# Mutating a nanobody against ribosome-binding factor A

The target is ribosome-binding factor A from Kangiella.

Target sequence: MSQARANRVADQIQRELALVFQREMKDPRLGLATVSAVEVSSDLQNAKVFVTFLGKDEKEEIEEALEVVRGAAGFLRSKLAKEMRMRSVPALRFFFDKSIQEGQRMTSLIEKARSEDKKAAGKQDTSDKDDHS

Starting nanobody binder, numbered sequentially along the chain: QVQLQESGGGLVQAGGSLRLSCAASGRTSSIYQMGWYRQAPGKERELVATISRRGTTFYADSVRGRFTIARDNAKNTVYLQMNSLNPEDTAVYYCNALADDESGDWPIEYWGQGTQVTVSS

Structure prediction before any mutation:
């Protein structure tokens, strides 16, 4: 019962926090921050929030963005309370999601390789298509 | 394992200023954010301002430009400078800290006892 409620609160936090980031967090050090996962304690008092920062690969950049978000924990909680109409929103702790960064890096390498393959194939196809057009 | 002690509240006339202090003691190295909340009679507790370990600040819209939060890491103390006070700022002000638990996985929230601020017209 309480675990199912914690999971629902976590899902709602994830959705609403993404919107709050976009609207309220104007700090350029953040870049494009995304919420990859939220875990809420069974007593609903605390939440772990996992984030990624698009385009930030360097340790110092990631640490700087995390520091900004962590300093905003109470501010973000306050915005969530208004959006979710909850009297008590869990306290927030932000973590960098290294698994998402690694997956994004691998996807980018695959997409670059596929783009290079498409250029090679497109050059052959473009020669054929240019003959028809 | 963290104790918070507020001071600096009191009675002030509208347009005046007050400076609140919050001293943290105990396991202070685990704190990643400190802040101030307030609760007026008959109202819900609301955020005033937060500050990160490195000094990044955030403010509620109602106090932006009038209040300044700052920290003195050497003293483990956070201050709230409140300028241009009006009667709507009357409330009990609470110091708040968010810290890591022993494992570093979950936040722990700490509150002070509160200090009364009264702004007379």
């Amino acid at each position: 019962m309480s675990q199912a409620r914690a999971n629902r609160v976590a899902d709602q936090i994830q959705r609403e926090l993404a919107l709050v980031f976009q609207r309220e967090m104007k700090d350029p050090r953040l870049g494009l921050a995304t919420v990859s996962a939220v875990e809420v304690s069974s007593d609903l008092q605390n939440a772990k929030v996992f984030v990624t920062f698009l385009g930030k690969d360097e340790k110092e950049e990631i640490e700087e963005a995390l520091e900004v978000v962590r300093g905003a924990a109470g501010f973000l909680r306050s915005k969530l309370a208004k959006e979710m109409r909850m009297r008590s929103v869990p306290a927030l702790r932000f973590f960098f999601d290294k698994s998402i960064q690694e997956g994004q890096r691998m996807t980018s390498l695959i997409e670059k390789a596929r783009s290079e393959d498409k250029k090679a194939a497109g050059k052959q196809d473009t020669s054929d298509k240019d003959d028809h057009s | 394992q963290v104790q918070l002690q507020e001071s600096g509240g009191g009675l002030v006339q509208a347009g005046g200023s007050l400076r609140l202090s919050c001293a943290a003691s105990g396991r202070t190295s685990s704190i990643y954010q400190m802040g101030w909340y307030r609760q007026a009679p008959g109202k819900e507790r609301e955020l005033v301002a937060t500050i990160s370990r490195r000094g990044t600040t955030f403010y509620a819209d109602s106090v932006r430009g009038r209040f300044t939060i700052a920290r003195d890491n050497a003293k483990n103390t956070v201050y709230l400078q409140m300028n241009s006070l009006n009667p709507e700022d009357t409330a009990v002000y609470y110091c708040n800290a968010l810290a890591d638990d022993e494992s570093g996985d979950w936040p722990i929230e700490y509150w002070g006892q509160g200090t009364q601020v009264t702004v007379s017209s």

All structures and changes in binding here come from prediction, not measurement.

## Trial 1: p.Trp106Phe

Trp106, in the binder's CDR3 loop, rests against the target's Glu39, Val40, Ser41, Asn46, Ala47 and Lys48. Could p.Trp106Phe cost the binder some of its grip?

Prediction: Yes, the grip loosens sharply. The variant has no reliable docked position. Phenylalanine is still aromatic, but its single ring probably covers too little of this broad patch.

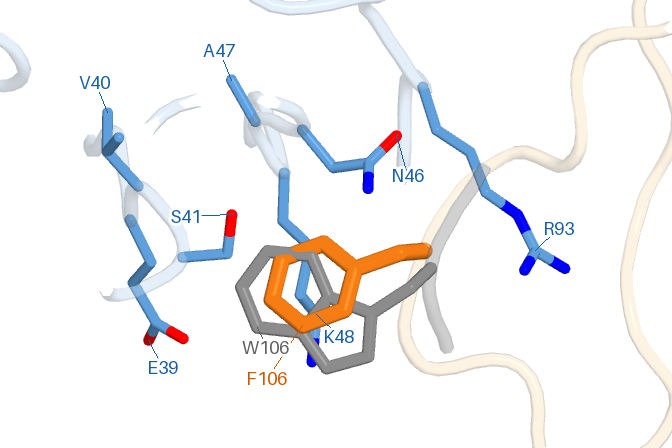
The binder's p.Trp106Phe near the target's Glu39, Asn46 and Lys48, with the old side chain gray, the new one orange and target residues blue. Dashes in these pictures mark polar contacts in a single prediction; the text counts only contacts that most of the models share.

## Trial 2: p.Arg54Tyr

The binder's Arg54, in CDR2, lies against Glu67 on a target helix and hydrogen-bonds to it through its own backbone. I'm deciding whether to order p.Arg54Tyr. Does it bind better or worse than the parent sequence?

Prediction: Much worse; binding drops. It is unclear how this variant would sit on the target. A long, rigid ring may fit poorly beside the helix.

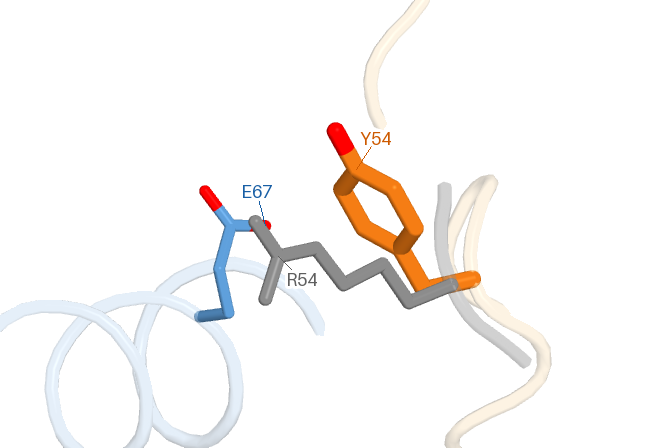
The binder's p.Arg54Tyr beside the target's Glu67.

## Trial 3: p.Phe58Leu

Phe58, in the binder's CDR2, nestles among the target's Met25, Gly71, Ala72 and Phe75. Would p.Phe58Leu hurt how the binder sticks?

Prediction: Yes, it should hurt badly. No convincing complex emerges. Leucine is hydrophobic too, so this nonpolar patch seems to need the reach or flat shape of the ring as well.

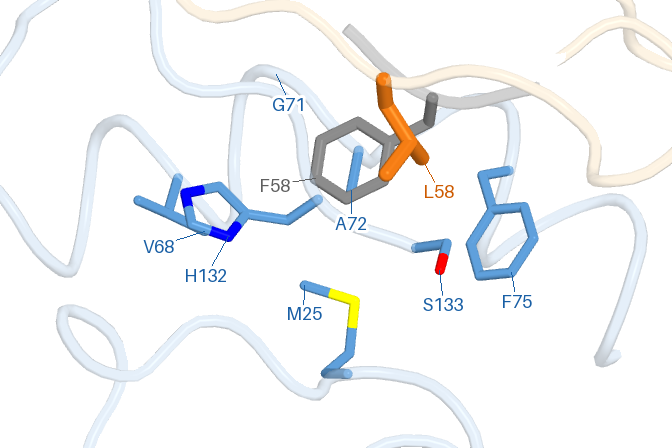
The binder's p.Phe58Leu with the target's Met25, Gly71, Ala72 and Phe75.

## Trial 4: p.Arg54Gly, p.Pro107Phe and p.Glu109Asp

The binder's Arg54 contacts the target's Glu67. In CDR3, Pro107 touches the target's Asn46, Ala91, Leu92 and Arg93, while Glu109 forms a salt bridge with its Arg77. Would p.Arg54Gly, p.Pro107Phe and p.Glu109Asp together be a step backward?

Prediction: Yes, binding worsens. Asp109 keeps the salt bridge, and Phe107 keeps most of the packing while making a backbone hydrogen bond to Asn46. Gly54, however, has no lasting contact. The binder's Tyr32 also lets go of the target's Leu92 and Arg93, and its Gln33 stops packing against Gly71. These losses may outweigh the new bond, but no single mutation can be blamed.

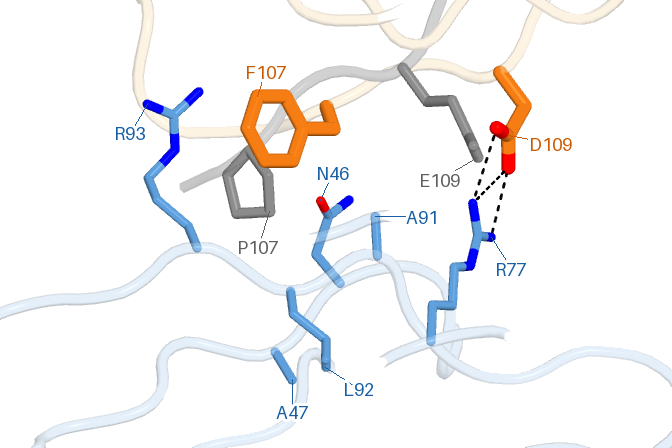
The binder's p.Pro107Phe and p.Glu109Asp near the target's Asn46, Arg77, Leu92 and Arg93.

## Trial 5: p.Trp106Tyr

The parent sequence still has Trp106 spread over the target's Glu39 to Ser41 and Asn46 to Lys48. Would p.Trp106Tyr help or hurt the interaction?

Prediction: Hurt, and by a lot. As with phenylalanine, the binder finds no dependable placement. Adding a hydroxyl does not rescue the single ring, which suggests that tryptophan's larger surface matters.

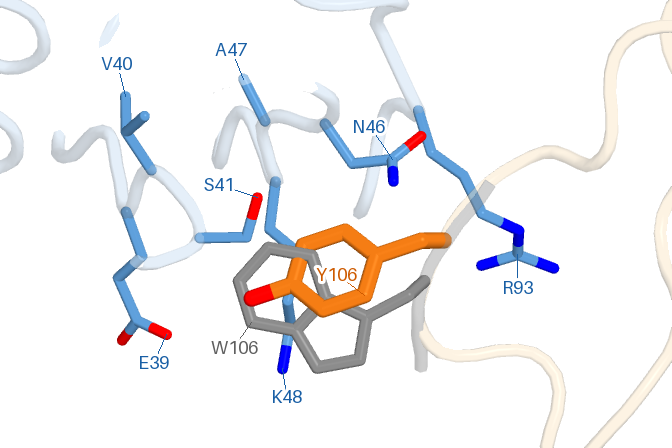
The binder's p.Trp106Tyr near the target's Glu39, Ser41, Asn46 and Lys48.

## Trial 6: p.Thr56Ser

Thr56, in the binder's CDR2, only grazes the target's Arg29 and Val68. Could p.Thr56Ser weaken the binder's hold?

Prediction: No, the hold tightens. Ser56 hydrogen-bonds to Arg29 and settles against Val68. Dropping threonine's methyl group may give the hydroxyl room to approach its partner. This variant becomes the parent sequence.

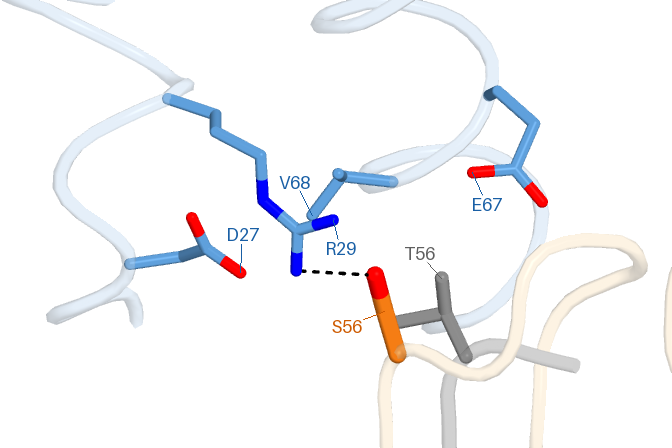
The binder's p.Thr56Ser with the target's Asp27, Arg29 and Val68.

## Trial 7: p.Pro107Ala

In the new parent sequence, the binder's Pro107 leans on the target's Ala91 and Arg93. I'm weighing an order for p.Pro107Ala. Does it bind better or worse?

Prediction: Better; binding improves. Ala107 makes a backbone hydrogen bond to Asn46 on a target strand, and the binder's Asp105 gains a salt bridge with the target's Lys48. Replacing proline frees a backbone NH and relaxes the loop. Phe107 made a similar bond in trial 4 amid other changes, so the bond alone is no guarantee. Ala107 joins Ser56 in the parent sequence.

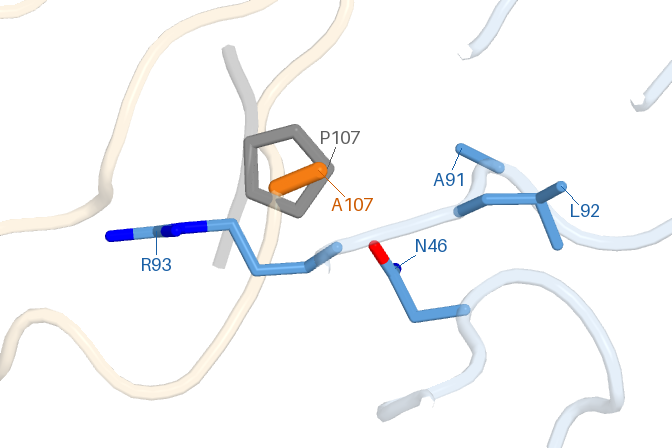
The binder's p.Pro107Ala near the target's Asn46, Ala91 and Arg93.

## Trial 8: p.Gln33Leu, p.Thr50Ile and p.Phe58Tyr

The binder's Gln33, in CDR1, touches the target's Gly71 and hydrogen-bonds to the backbone of Ala73 and Gly74. Thr50, in CDR2, bonds to Gly71's backbone and touches Gly74, while Phe58 covers the patch around Phe75. Would combining p.Gln33Leu, p.Thr50Ile and p.Phe58Tyr harm binding?

Prediction: Yes, severely. The docking becomes uncertain. Leucine and isoleucine side chains cannot hydrogen-bond to the helix backbone, and tyrosine brings a hydroxyl to a nonpolar patch. Any of the three could be responsible.

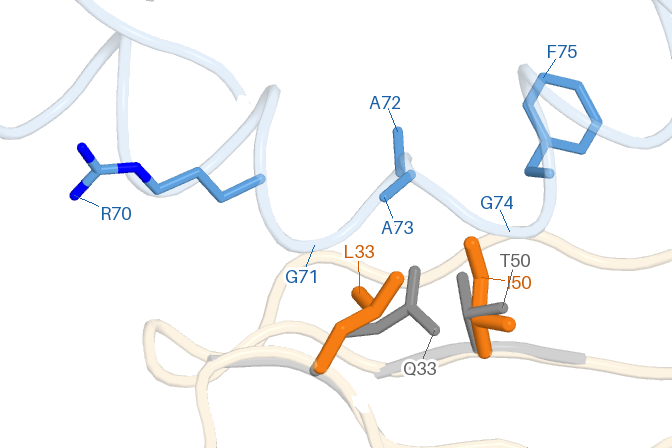
The binder's p.Gln33Leu and p.Thr50Ile near the target's Gly71, Ala73 and Gly74, with the variant laid onto the earlier design's pose.

## Trial 9: p.Thr50Arg

The binder's Thr50 sits against the target's Gly74 and hydrogen-bonds to the backbone of Gly71. Would p.Thr50Arg set this binder back?

Prediction: Yes, a long way. No trustworthy binding arrangement appears. Glycines let a partner come very close to a helix, probably leaving too little room for a long, charged arginine.

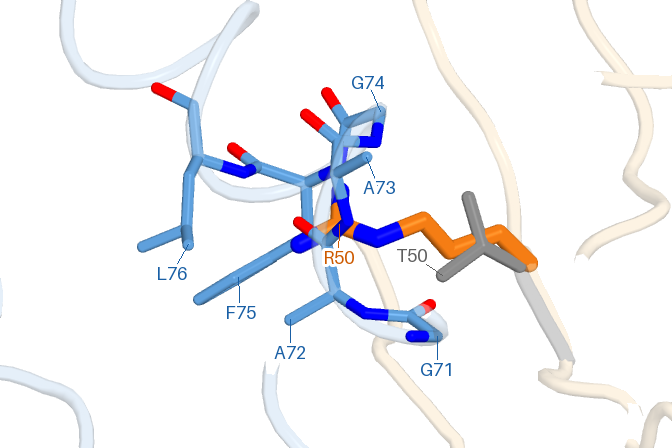
The binder's p.Thr50Arg near the target's Gly71 and Gly74, with the variant laid onto the earlier design's pose.

## Trial 10: p.Phe58Met

The binder's Phe58 still contacts the target's Met25, Gly71, Ala72 and Phe75. Would p.Phe58Met help or hurt?

Prediction: Hurt, though less than leucine did earlier. Met58 keeps three of those partners but loses Gly71. The binder's Ser56 switches its hydrogen bond from the target's Arg29 to Asp27, and Tyr32 loses Leu92 and Arg93. Flexible methionine may adapt better than branched leucine, yet neither seems to fill the site as the ring does.

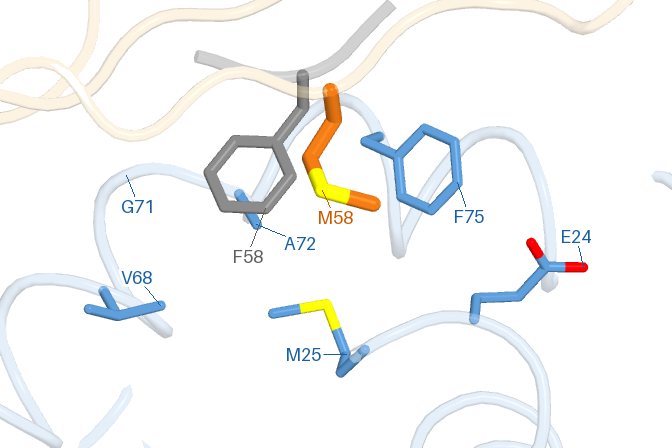
The binder's p.Phe58Met with the target's Met25, Gly71, Ala72 and Phe75.

## Trial 11: p.Arg53Ile, p.Arg54Asp and p.Asp105Gly

In CDR2, the binder's Arg53 and Arg54 both make backbone hydrogen bonds to the target's Glu67, which Arg54 also lies against. In CDR3, Asp105 touches and pairs with the target's Lys48. Could p.Arg53Ile, p.Arg54Asp and p.Asp105Gly together cost some grip?

Prediction: Yes, a great deal. The binder can no longer be placed with confidence. Two positive charges disappear near Glu67, a negative one arrives, and Lys48 loses its partner. Each is a plausible cost, but this trial cannot separate them.

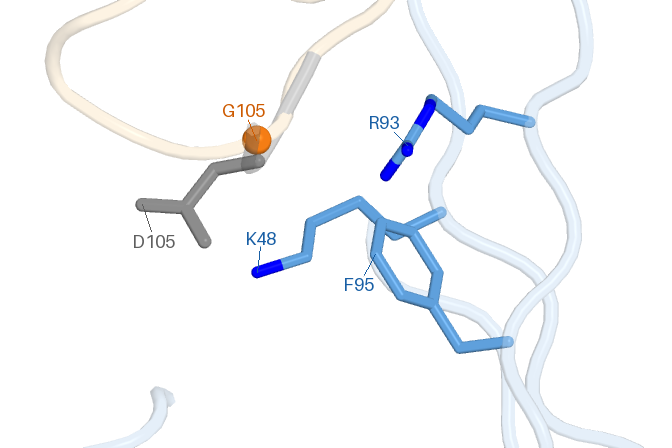
The binder's p.Asp105Gly near the target's Lys48, Arg93 and Phe95.

## Trial 12: p.Ile51Tyr

Ile51, in the binder's CDR2, just brushes the target's Gly71. Suppose I order p.Ile51Tyr. Does it bind better or worse than the parent sequence?

Prediction: Far worse. The complex is left poorly defined, which so faint a contact does not explain. This position usually points into a nanobody's core, so tyrosine may distort the loop.

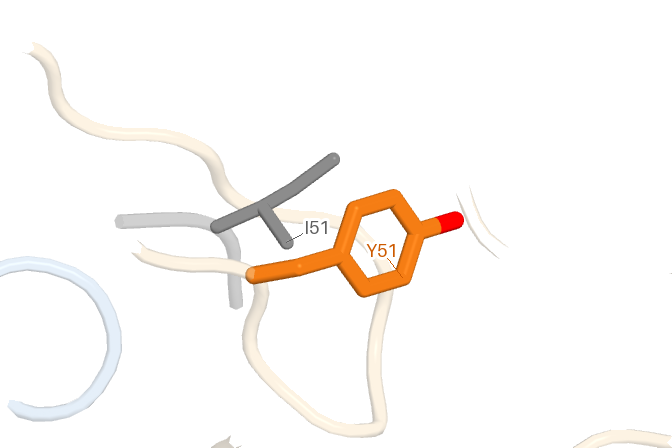
The binder's p.Ile51Tyr, with no target residue close enough to be drawn.

## Trial 13: p.Arg54Ile, p.Thr57Ala and p.Asp105Glu

The binder's Arg54 contacts the target's Glu67, its CDR2 neighbor Thr57 has no lasting target contact, and Asp105 pairs with the target's Lys48. Would p.Arg54Ile, p.Thr57Ala and p.Asp105Glu hurt how the binder sticks?

Prediction: No, they should help, actually. Ile54 fits against the target's Arg29, Glu64 and Glu67, with a backbone hydrogen bond to Arg29. Ala57 stays out of contact. Glu105 keeps the Lys48 bridge and adds a backbone hydrogen bond to Arg93.

Nearby, the binder's Arg53 now packs and forms a salt bridge with Glu67, while Ser52 trades its bond to Glu67 for contact with Gly71. Tyr32 loses Leu92 and Arg93. Compact isoleucine may suit the nonpolar stems of these charged target residues, though the gain belongs to the trio. All three enter the parent sequence.

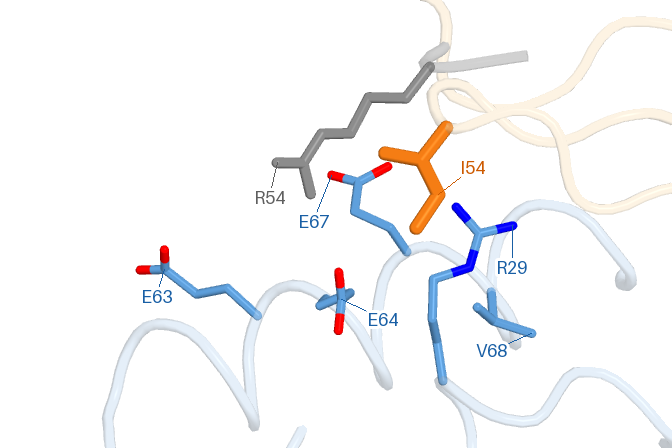
The binder's p.Arg54Ile among the target's Arg29, Glu64 and Glu67.

## Trial 14: p.Arg53Tyr

The binder's Arg53 now lies along the target's Glu67 and pairs with its charge. Would p.Arg53Tyr be a step backward?

Prediction: Yes, binding worsens greatly. Tyr53 hardly reaches Glu67. The binder's Ser52 loses the target's Gly71, and Ile54 loses Glu64 and its bond to Arg29. New contacts from Tyr32 to Leu92, Gln33 to Ala73 and Glu105 to Lys48 do not compensate. The salt bridge likely helps anchor CDR2.

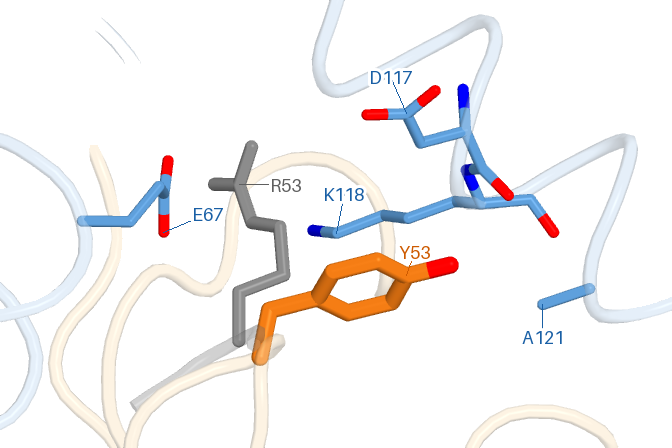
The binder's p.Arg53Tyr near the target's Glu67, with the old binder laid onto the new pose.

## Trial 15: p.Ser52Lys

Ser52, in the binder's CDR2, tucks against the target's Gly71. Would p.Ser52Lys help or hurt the interaction?

Prediction: Hurt, substantially. No clear binding mode remains. Although acidic Glu67 is nearby on the target, lysine is probably too long for this close approach.

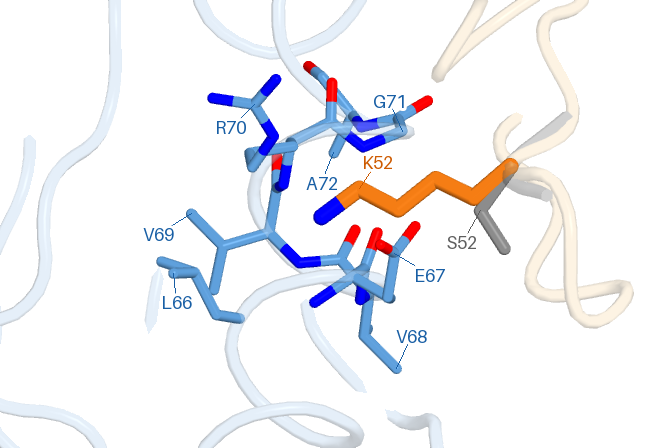
The binder's p.Ser52Lys near the target's Glu67 and Gly71, with the variant laid onto the earlier design's pose.

## What this target wants

The best design comes from trial 13 and carries p.Arg54Ile, p.Thr56Ser, p.Thr57Ala, p.Asp105Glu and p.Pro107Ala. Its interface is confidently modelled, and it is predicted to bind far better than the starting nanobody.

Final sequence: QVQLQESGGGLVQAGGSLRLSCAASGRTSSIYQMGWYRQAPGKERELVATISRIGSAFYADSVRGRFTIARDNAKNTVYLQMNSLNPEDTAVYYCNALADDESGEWAIEYWGQGTQVTVSS

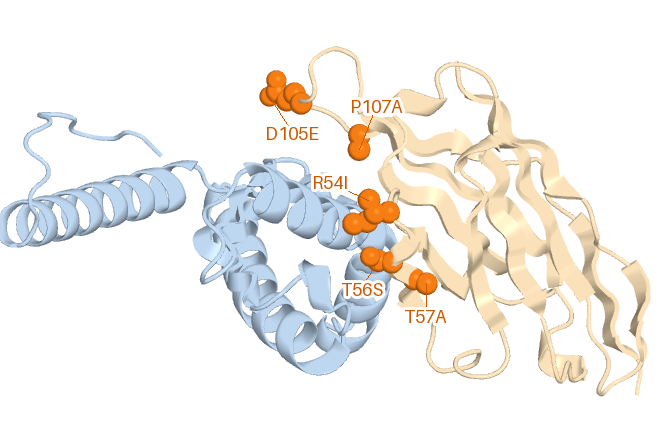
The final complex, with the target pale blue, the binder pale orange and side chains that differ from the start as orange spheres.

The predictions favor a close fit to the target helix around Gly71 and Gly74. The binder supplies small side chains at Thr50 and Ser52, hydrogen bonds to the helix backbone from Gln33 and Thr50, and packing from framework Leu47. Phe58's ring is preferred for the patch formed by the target's Met25 and Phe75.

Beside that core, they favor positive Arg53 facing the target's Glu67, and small, polar Ser56 reaching its Asp27 and Arg29. Compact Ile54 fits here too, though it was tried only in combination.

Along the target's strands, they favor an acidic binder residue at 105 for Lys48, alanine over proline at 107, and tryptophan at 106. Trp106 touches only Asn46 in the final model, and its replacements were tried only in the starting design. Further salt bridges link the binder's Asp61, Arg64 and Asp100 to the target's Lys79, Glu24 and Arg70, respectively, although the first two also sit near like charges.

The predictions argue against long, charged side chains at binder positions 50 and 52, tyrosine at 51, 53 or 54, leucine or methionine at 58, and smaller rings at 106.